The target is a RelE/StbE family addiction module toxin from Desulfovibrionaceae.

Target sequence: MLQIHWKADARKDLLSILGFIGNDNPEAARKLKVDLESRVDGLLEFPKAYKSGRVAGTREMVLSANYIVVYAESSDQIIILRILHSARMYP

Starting nanobody, numbered sequentially along the chain: QVQLVESGGGLVQPGGSLRLSCAASGRTFSSDDDVLMAWFRQAPGQGLEAVATIDLRDSTTYYADSVKGRFTISRDNSKNTLYLQMNSLRAEDTAVYYCAAIVMTGPFGLYWGQGTLVTVSS

Structure prediction before any mutation:
Amino acid sequence: MLQIHWKADARKDLLSILGFIGNDNPEAARKLKVDLESRVDGLLEFPKAYKSGRVAGTREMVLSANYIVVYAESSDQIIILRILHSARMYP
Amino acid sequence: QVQLVESGGGLVQPGGSLRLSCAASGRTFSSDDDVLMAWFRQAPGQGLEAVATIDLRDSTTYYADSVKGRFTISRDNSKNTLYLQMNSLRAEDTAVYYCAAIVMTGPFGLYWGQGTLVTVSS
Repeated sequence: MLQIHWKADARKDLLSILGFIGNDNPEAARKLKVDLESRVDGLLEFPKAYKSGRVAGTREMVLSANYIVVYAESSDQIIILRILHSARMYP
Repeated sequence: QVQLVESGGGLVQPGGSLRLSCAASGRTFSSDDDVLMAWFRQAPGQGLEAVATIDLRDSTTYYADSVKGRFTISRDNSKNTLYLQMNSLRAEDTAVYYCAAIVMTGPFGLYWGQGTLVTVSS
């Protein structure tokens, strides 16, 4: 059974993003909530749907125009590594 | 349907204490769940700030620097209720406090309460 795990950095990323968006743009916050709920669950169904990420062994899921989710997948789990602003340099 | 209802806000003097509660319904959250619960606050004219979080699996907590040593987040699993104990309150703690629950594994879910007002004033 495929399961989703969130690394500590991804949890911190999520909390920071929720605070930032909630401050300035209620419509963007509502849209991000909907996008998170639909797209994260979509990884359970199609874990290889997104292109290879900038770091070997990862993939990048477009969450919205402004955010990407960096994740890795295997036969039994999906590991959410980061949620980043799409213009941000990383690793 | 998951609902979060905050209570325990009110008027308190500087240096005082207050305990906020967040009752969850529609789902029981336990230490077997991958759920992160948090308190956010929004002061008048300010942005939303995450003040405390707790990971229900291992009880790991995180606090904003502005509240460390004064606020304690905790959970009563038997009552499906999250708490925020606020001690040594200051005027800058005046805000609407929101409870949030984030279901980190499928189905992913973000849930917010409607908020409870805390006013710290002489």

The structures and binding effects described here are plausible, but all are computed rather than measured.

## Thr53→Ile

The first mutant, Thr53→Ile in CDR2, is expected to be a much weaker binder than its parent, the starting nanobody. Thr53 rests against the target's helical Leu15, whereas the mutant cannot be placed reliably on the target. Trading a hydroxyl for hydrocarbon beside a leucine looks reasonable, so the contacts do not explain the loss.

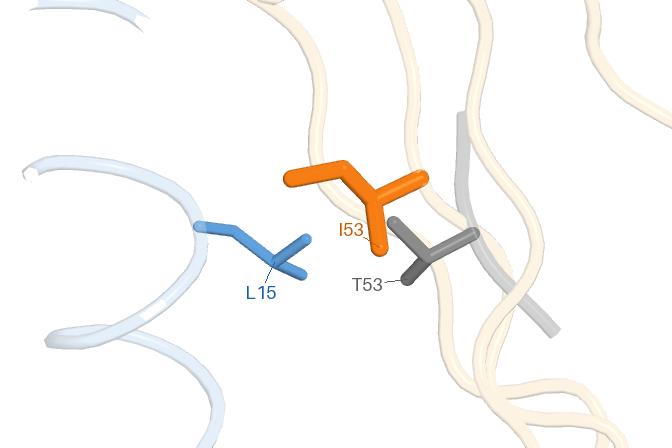
Thr53→Ile beside target Leu15, with the old side chain in gray, the new one in orange and the target in blue. Dashes in these pictures mark polar contacts in a single prediction; only those that persist from model to model count as bonds in the text.

## Leu36→Trp and Met104→Asp

Pairing Leu36→Trp in CDR1 with Met104→Asp in CDR3 is predicted to give a far weaker binder. The nanobody's Leu36 touches target Leu15, while Met104 lies against target Trp6 and Arg11 and makes a backbone hydrogen bond to Trp6. The mutant has no convincing binding mode. The indole may be too bulky, or the carboxylate costly to bury, but the effects cannot be separated here.

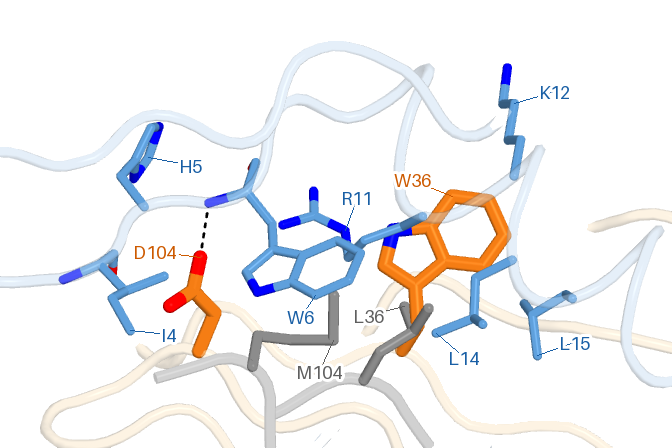
Leu36→Trp and Met104→Asp, with target residues including Trp6, Arg11 and Leu15.

## Tyr62→Glu

With Tyr62→Glu in CDR2, the nanobody is expected to be a weaker binder. Tyr62 has no consistent contact with the target, yet the placement becomes uncertain with glutamate there. No lost side-chain contact accounts for this; perhaps the ring supports the nanobody's own binding surface.

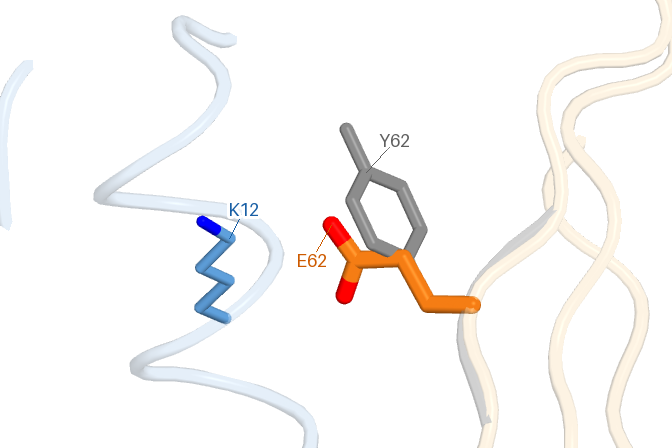
Tyr62→Glu near target Lys12, with the mutant overlaid on the parent's pose.

## Met104→Glu

Met104→Glu, alone in CDR3, should make a much weaker binder, by prediction. Methionine lays a flexible, nonpolar chain against target Trp6 and Arg11, and no dependable complex emerges with glutamate. Although an acid might pair with Arg11, the result suggests that covering this surface with nonpolar atoms matters more.

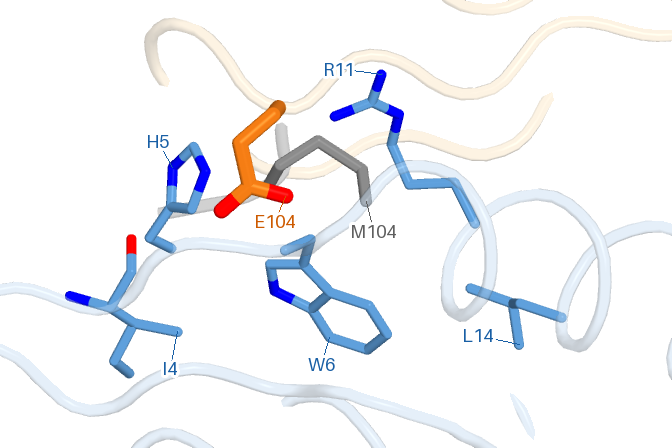
Met104→Glu among target residues including Trp6, Arg11 and Leu14.

## Asp55→Lys

The CDR2 charge reversal Asp55→Lys is expected to be a far weaker binder. Asp55 forms a salt bridge with target Arg11, and the lysine mutant finds no well-defined pose. The nanobody's Arg57 already sits near Arg11, so another positive charge probably adds repulsion where there was attraction.

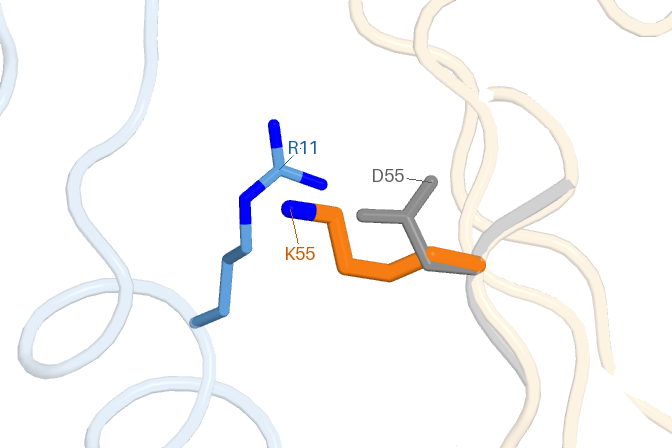
Asp55→Lys beside target Arg11, superposed on the parent's pose.

## Gly109→Arg

Gly109→Arg in CDR3 is expected to be a stronger binder, and this mutant becomes the parent. Glycine only grazes target Glu37, whereas arginine lies along it and forms a salt bridge with target Asp41, one helical turn away. A long, positive side chain seems well matched to this acidic stretch.

The bridge from Asp55 to target Arg11 disappears in this model. It thus looks dispensable, which hints that Asp55→Lys suffers from more than its removal.

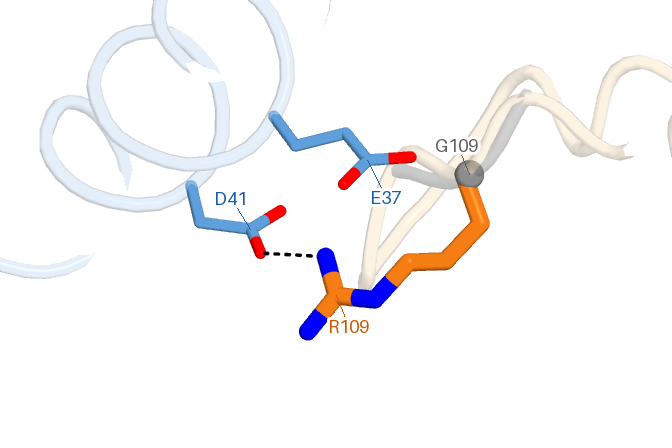
Gly109→Arg with target Glu37 and Asp41.

## Met104→Gln and Arg109→Ser

Together, the CDR3 edits Met104→Gln and Arg109→Ser yield a much weaker predicted binder. In the parent, Met104 contacts target Trp6, Arg11 and Leu14, and Arg109 engages target Glu37 and Asp41; the mutant's contacts are too uncertain to read. Glutamine brings a polar amide to a largely nonpolar site, and serine cannot make a salt bridge. Either or both could be responsible.

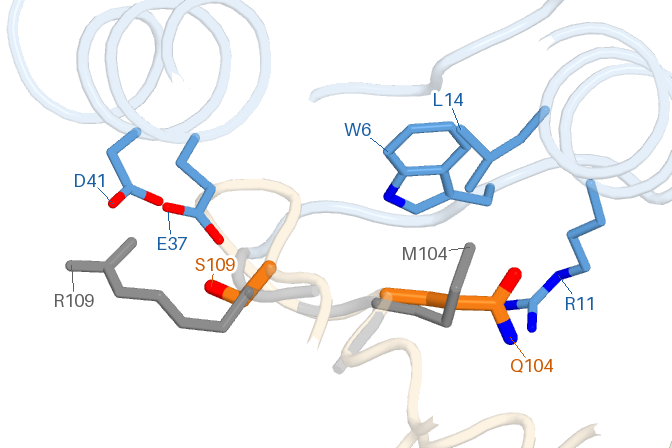
Met104→Gln and Arg109→Ser overlaid on the parent's pose, with target Trp6, Arg11, Leu14, Glu37 and Asp41.

## Thr53→Tyr

The CDR2 mutant Thr53→Tyr is expected to bind about as well as the parent, and is not kept. Tyrosine meets target Leu15 as threonine does. Elsewhere, the nanobody's Phe40, Tyr62 and Ile102 pick up contacts with target Gly19, Lys12 and Leu15 respectively, without evident benefit. Since a large ring is tolerated, size alone is unlikely to explain the isoleucine result, although the parents differ.

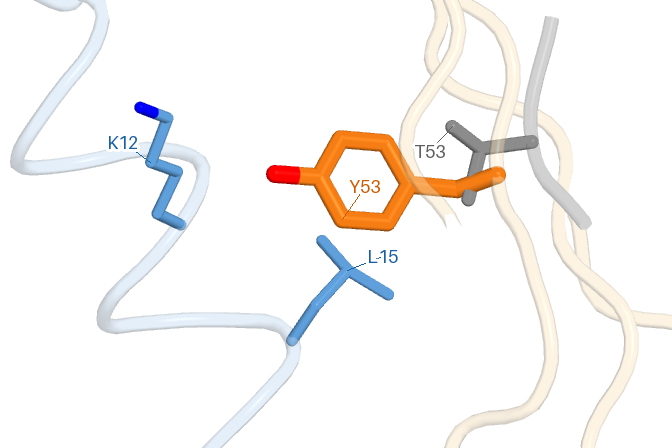
Thr53→Tyr next to target Lys12 and Leu15.

## Phe108→Asn

For Phe108→Asn in CDR3, the prediction is a much weaker binder. The phenyl ring nestles among target Trp6, Leu14, Leu36, Glu37 and Val40, and the residue makes a backbone hydrogen bond to target Asp41. With asparagine there is no trustworthy pose. A small polar amide presumably cannot fill this mostly hydrophobic pocket between strand and helices.

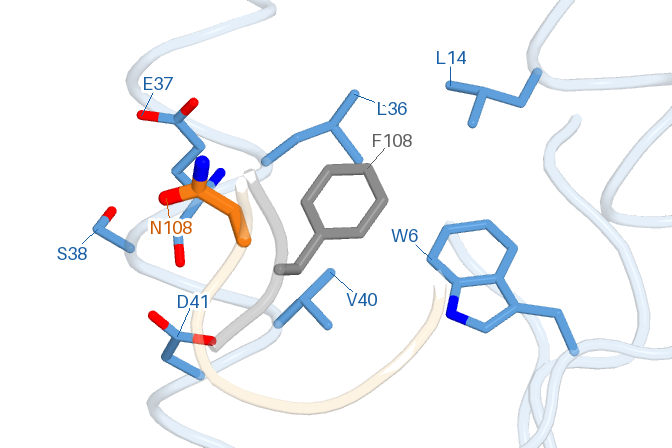
Phe108→Asn placed on the parent's pose, with target residues including Trp6, Leu14, Leu36 and Val40.

## Asp34→Trp and Phe108→Lys

A mutant carrying Asp34→Trp in CDR1 and Phe108→Lys in CDR3 is expected to be a far weaker binder. The first edit removes the acid that pairs with target Arg11, and the second puts a charge in place of the pocket-filling ring. No reliable complex is found. Both edits look unfavorable, but this mutant cannot tell us what Asp34 alone is worth.

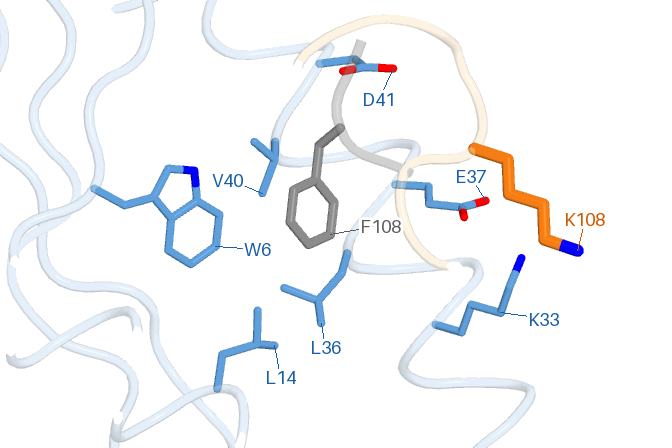
Phe108→Lys superposed on the parent's pose, with target residues including Trp6, Leu14, Leu36 and Glu37.

## Met104→Phe and Leu110→Ile

Combining Met104→Phe and Leu110→Ile in CDR3 gives a stronger predicted binder, so both join Arg109 in the parent. Phe104 covers target Trp6, Arg11 and Leu14 as methionine does, though the backbone hydrogen bond to Trp6 is gone. Ile110 retains leucine's contacts with target Leu18 and Lys33 and its backbone hydrogen bonds to Lys33 and Glu37. The nanobody's Leu36 also shifts its contact from target Arg11 to Leu15.

A rigid aromatic ring may fit the Trp6 surface better, or isoleucine's branching may steady the loop. Neither edit is tested alone, so the gain belongs to the pair.

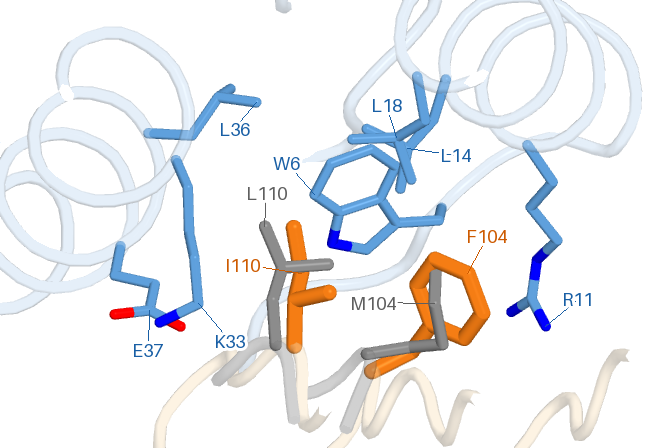
Met104→Phe and Leu110→Ile, with target residues including Trp6, Arg11, Leu14, Leu18 and Lys33.

## Gly106→Pro

Gly106→Pro in CDR3 is expected to make a stronger binder, and is carried forward. Glycine only brushes target Asp41, while proline reaches Ile4 on a target strand and Leu44 on a target helix. Its ring extends the nonpolar interface and, by restricting the backbone, may also reduce the cost of ordering the loop.

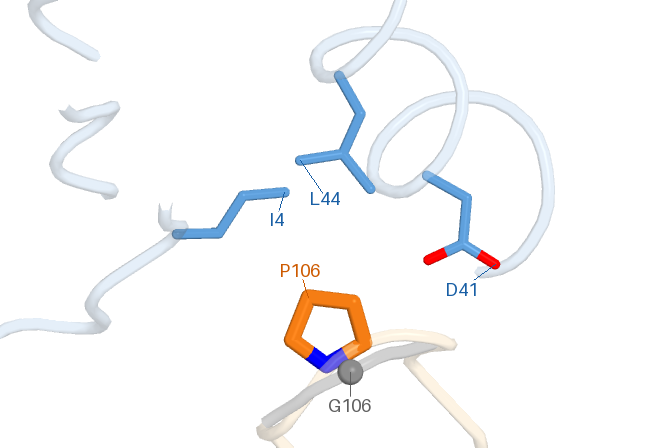
Gly106→Pro with target Ile4, Asp41 and Leu44.

## Phe108→Val

After Phe108→Val in CDR3, a much weaker binder is expected. The backbone hydrogen bond to target Asp41 survives, but the ring's contacts with target Trp6, Leu14, Leu36, Glu37 and Val40 all vanish. Being hydrophobic is apparently not enough: the side chain also needs the reach and bulk to fill the pocket.

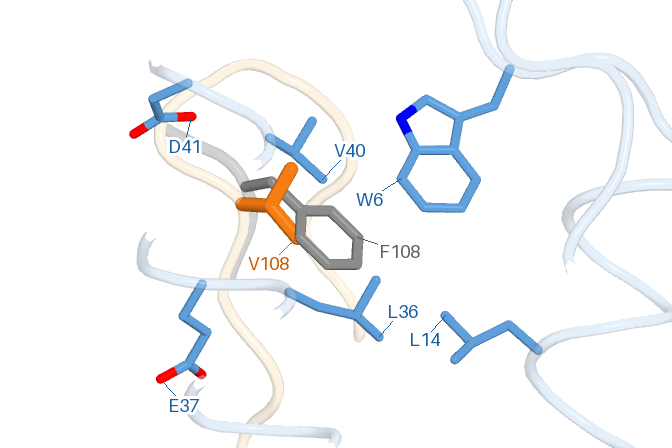
Phe108→Val with target Trp6, Leu14, Leu36, Glu37, Val40 and Asp41.

## Thr53→Ala and Ile102→Tyr

Thr53→Ala in CDR2 with Ile102→Tyr in CDR3 is predicted to be a weaker binder. In this parent Thr53 only skims target Leu15, and alanine makes no lasting contact. Tyr102 keeps isoleucine's contact with target Leu14 and adds Leu15. The contacts offer no clear cause, though tyrosine may fit these leucines less comfortably, or alanine may give CDR2 less support.

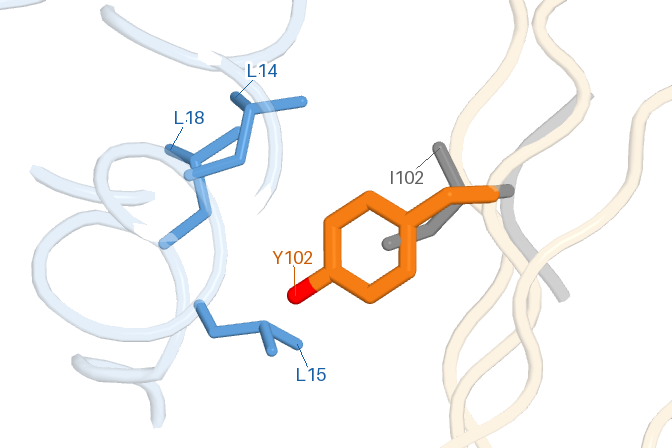
Ile102→Tyr beside target Leu14, Leu15 and Leu18.

## Thr53→Val and Phe108→Lys

With Thr53→Val in CDR2 and Phe108→Lys in CDR3, the expectation is a far weaker binder. The mutant cannot be positioned with any certainty. Valine resembles threonine in shape and alters only a marginal contact with target Leu15, whereas lysine removes the ring from the target's pocket. The other Phe108 mutants make lysine the likelier cause, though the Thr53→Ile result means valine cannot be assumed harmless.

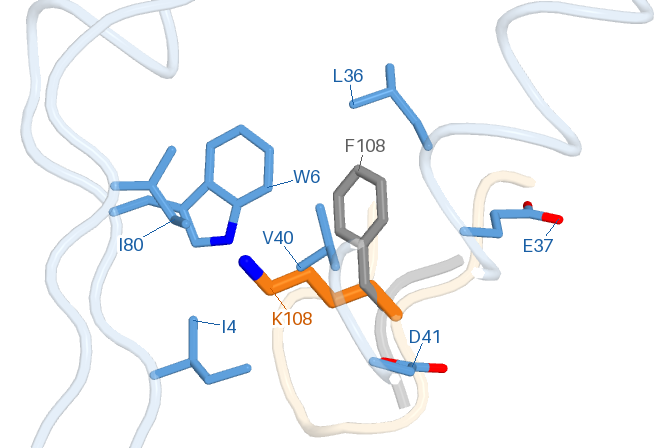
Phe108→Lys overlaid on the parent's pose, with target residues including Ile4, Trp6, Leu36 and Val40.

## Ile102→Thr and Pro106→Gln

The CDR3 pair Ile102→Thr and Pro106→Gln is expected to give a weaker binder, and the parent stands. Threonine hardly reaches target Leu14, against which isoleucine sits, and glutamine keeps proline's contact with target Leu44 but loses Ile4. In the framework, Gln42 gains a hydrogen bond to target Asn23 and Leu48 meets target Gly22. These apparently do not offset the thinner nonpolar contact at the edited positions.

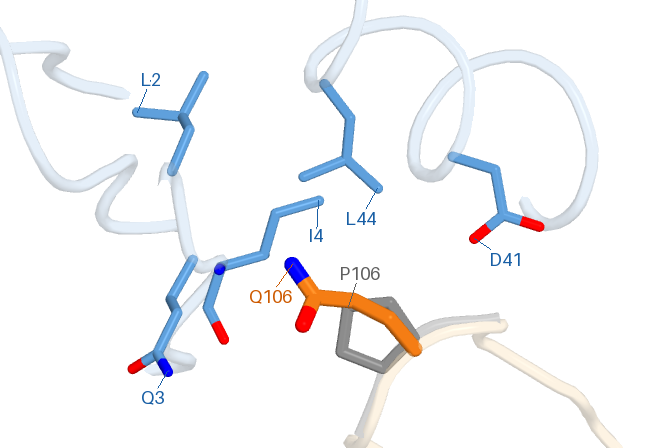
Pro106→Gln with target residues including Ile4, Asp41 and Leu44.

## The final design

The best design carries Met104→Phe, Gly106→Pro, Gly109→Arg and Leu110→Ile, all in CDR3. Its interface is confidently modelled, and it is expected to be a much stronger binder than the starting nanobody.

Final sequence: QVQLVESGGGLVQPGGSLRLSCAASGRTFSSDDDVLMAWFRQAPGQGLEAVATIDLRDSTTYYADSVKGRFTISRDNSKNTLYLQMNSLRAEDTAVYYCAAIVFTPPFRIYWGQGTLVTVSS

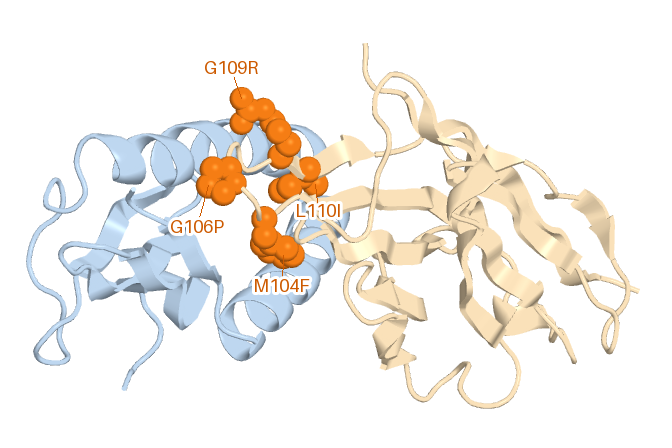
The final complex, with the target in pale blue, the nanobody in pale orange and the side chains that differ from the start as orange spheres.

## What this target wants

The predictions favor a CDR3 that covers the nonpolar surface between the target's strand and helices. The clearest preference is for Phe108, in the pocket lined by target Trp6, Leu14, Leu36 and Val40. Around it they favor a large nonpolar residue at 104 against target Trp6, proline at 106 against target Ile4 and Leu44, and aliphatic side chains at 102 and 110 against target Leu14 and Leu18, though those last two positions change only in paired edits.

Complementary charges flank this core, with Arg109 facing target Asp41 and Asp34 facing target Arg11. The nanobody's Leu36, Phe40, Leu48 and Trp112 cover the target helix at Leu15, Leu18 and Gly19, and Gly47 makes a backbone hydrogen bond to target Asn23, but their individual contributions are untested.

The predictions argue against shrinking or charging position 108, putting acidic or polar side chains at 104, and adding positive charge near target Arg11. CDR2 also deserves caution: none of its edits improves predicted binding, and Thr53→Ile and Tyr62→Glu weaken it for reasons the contacts do not reveal.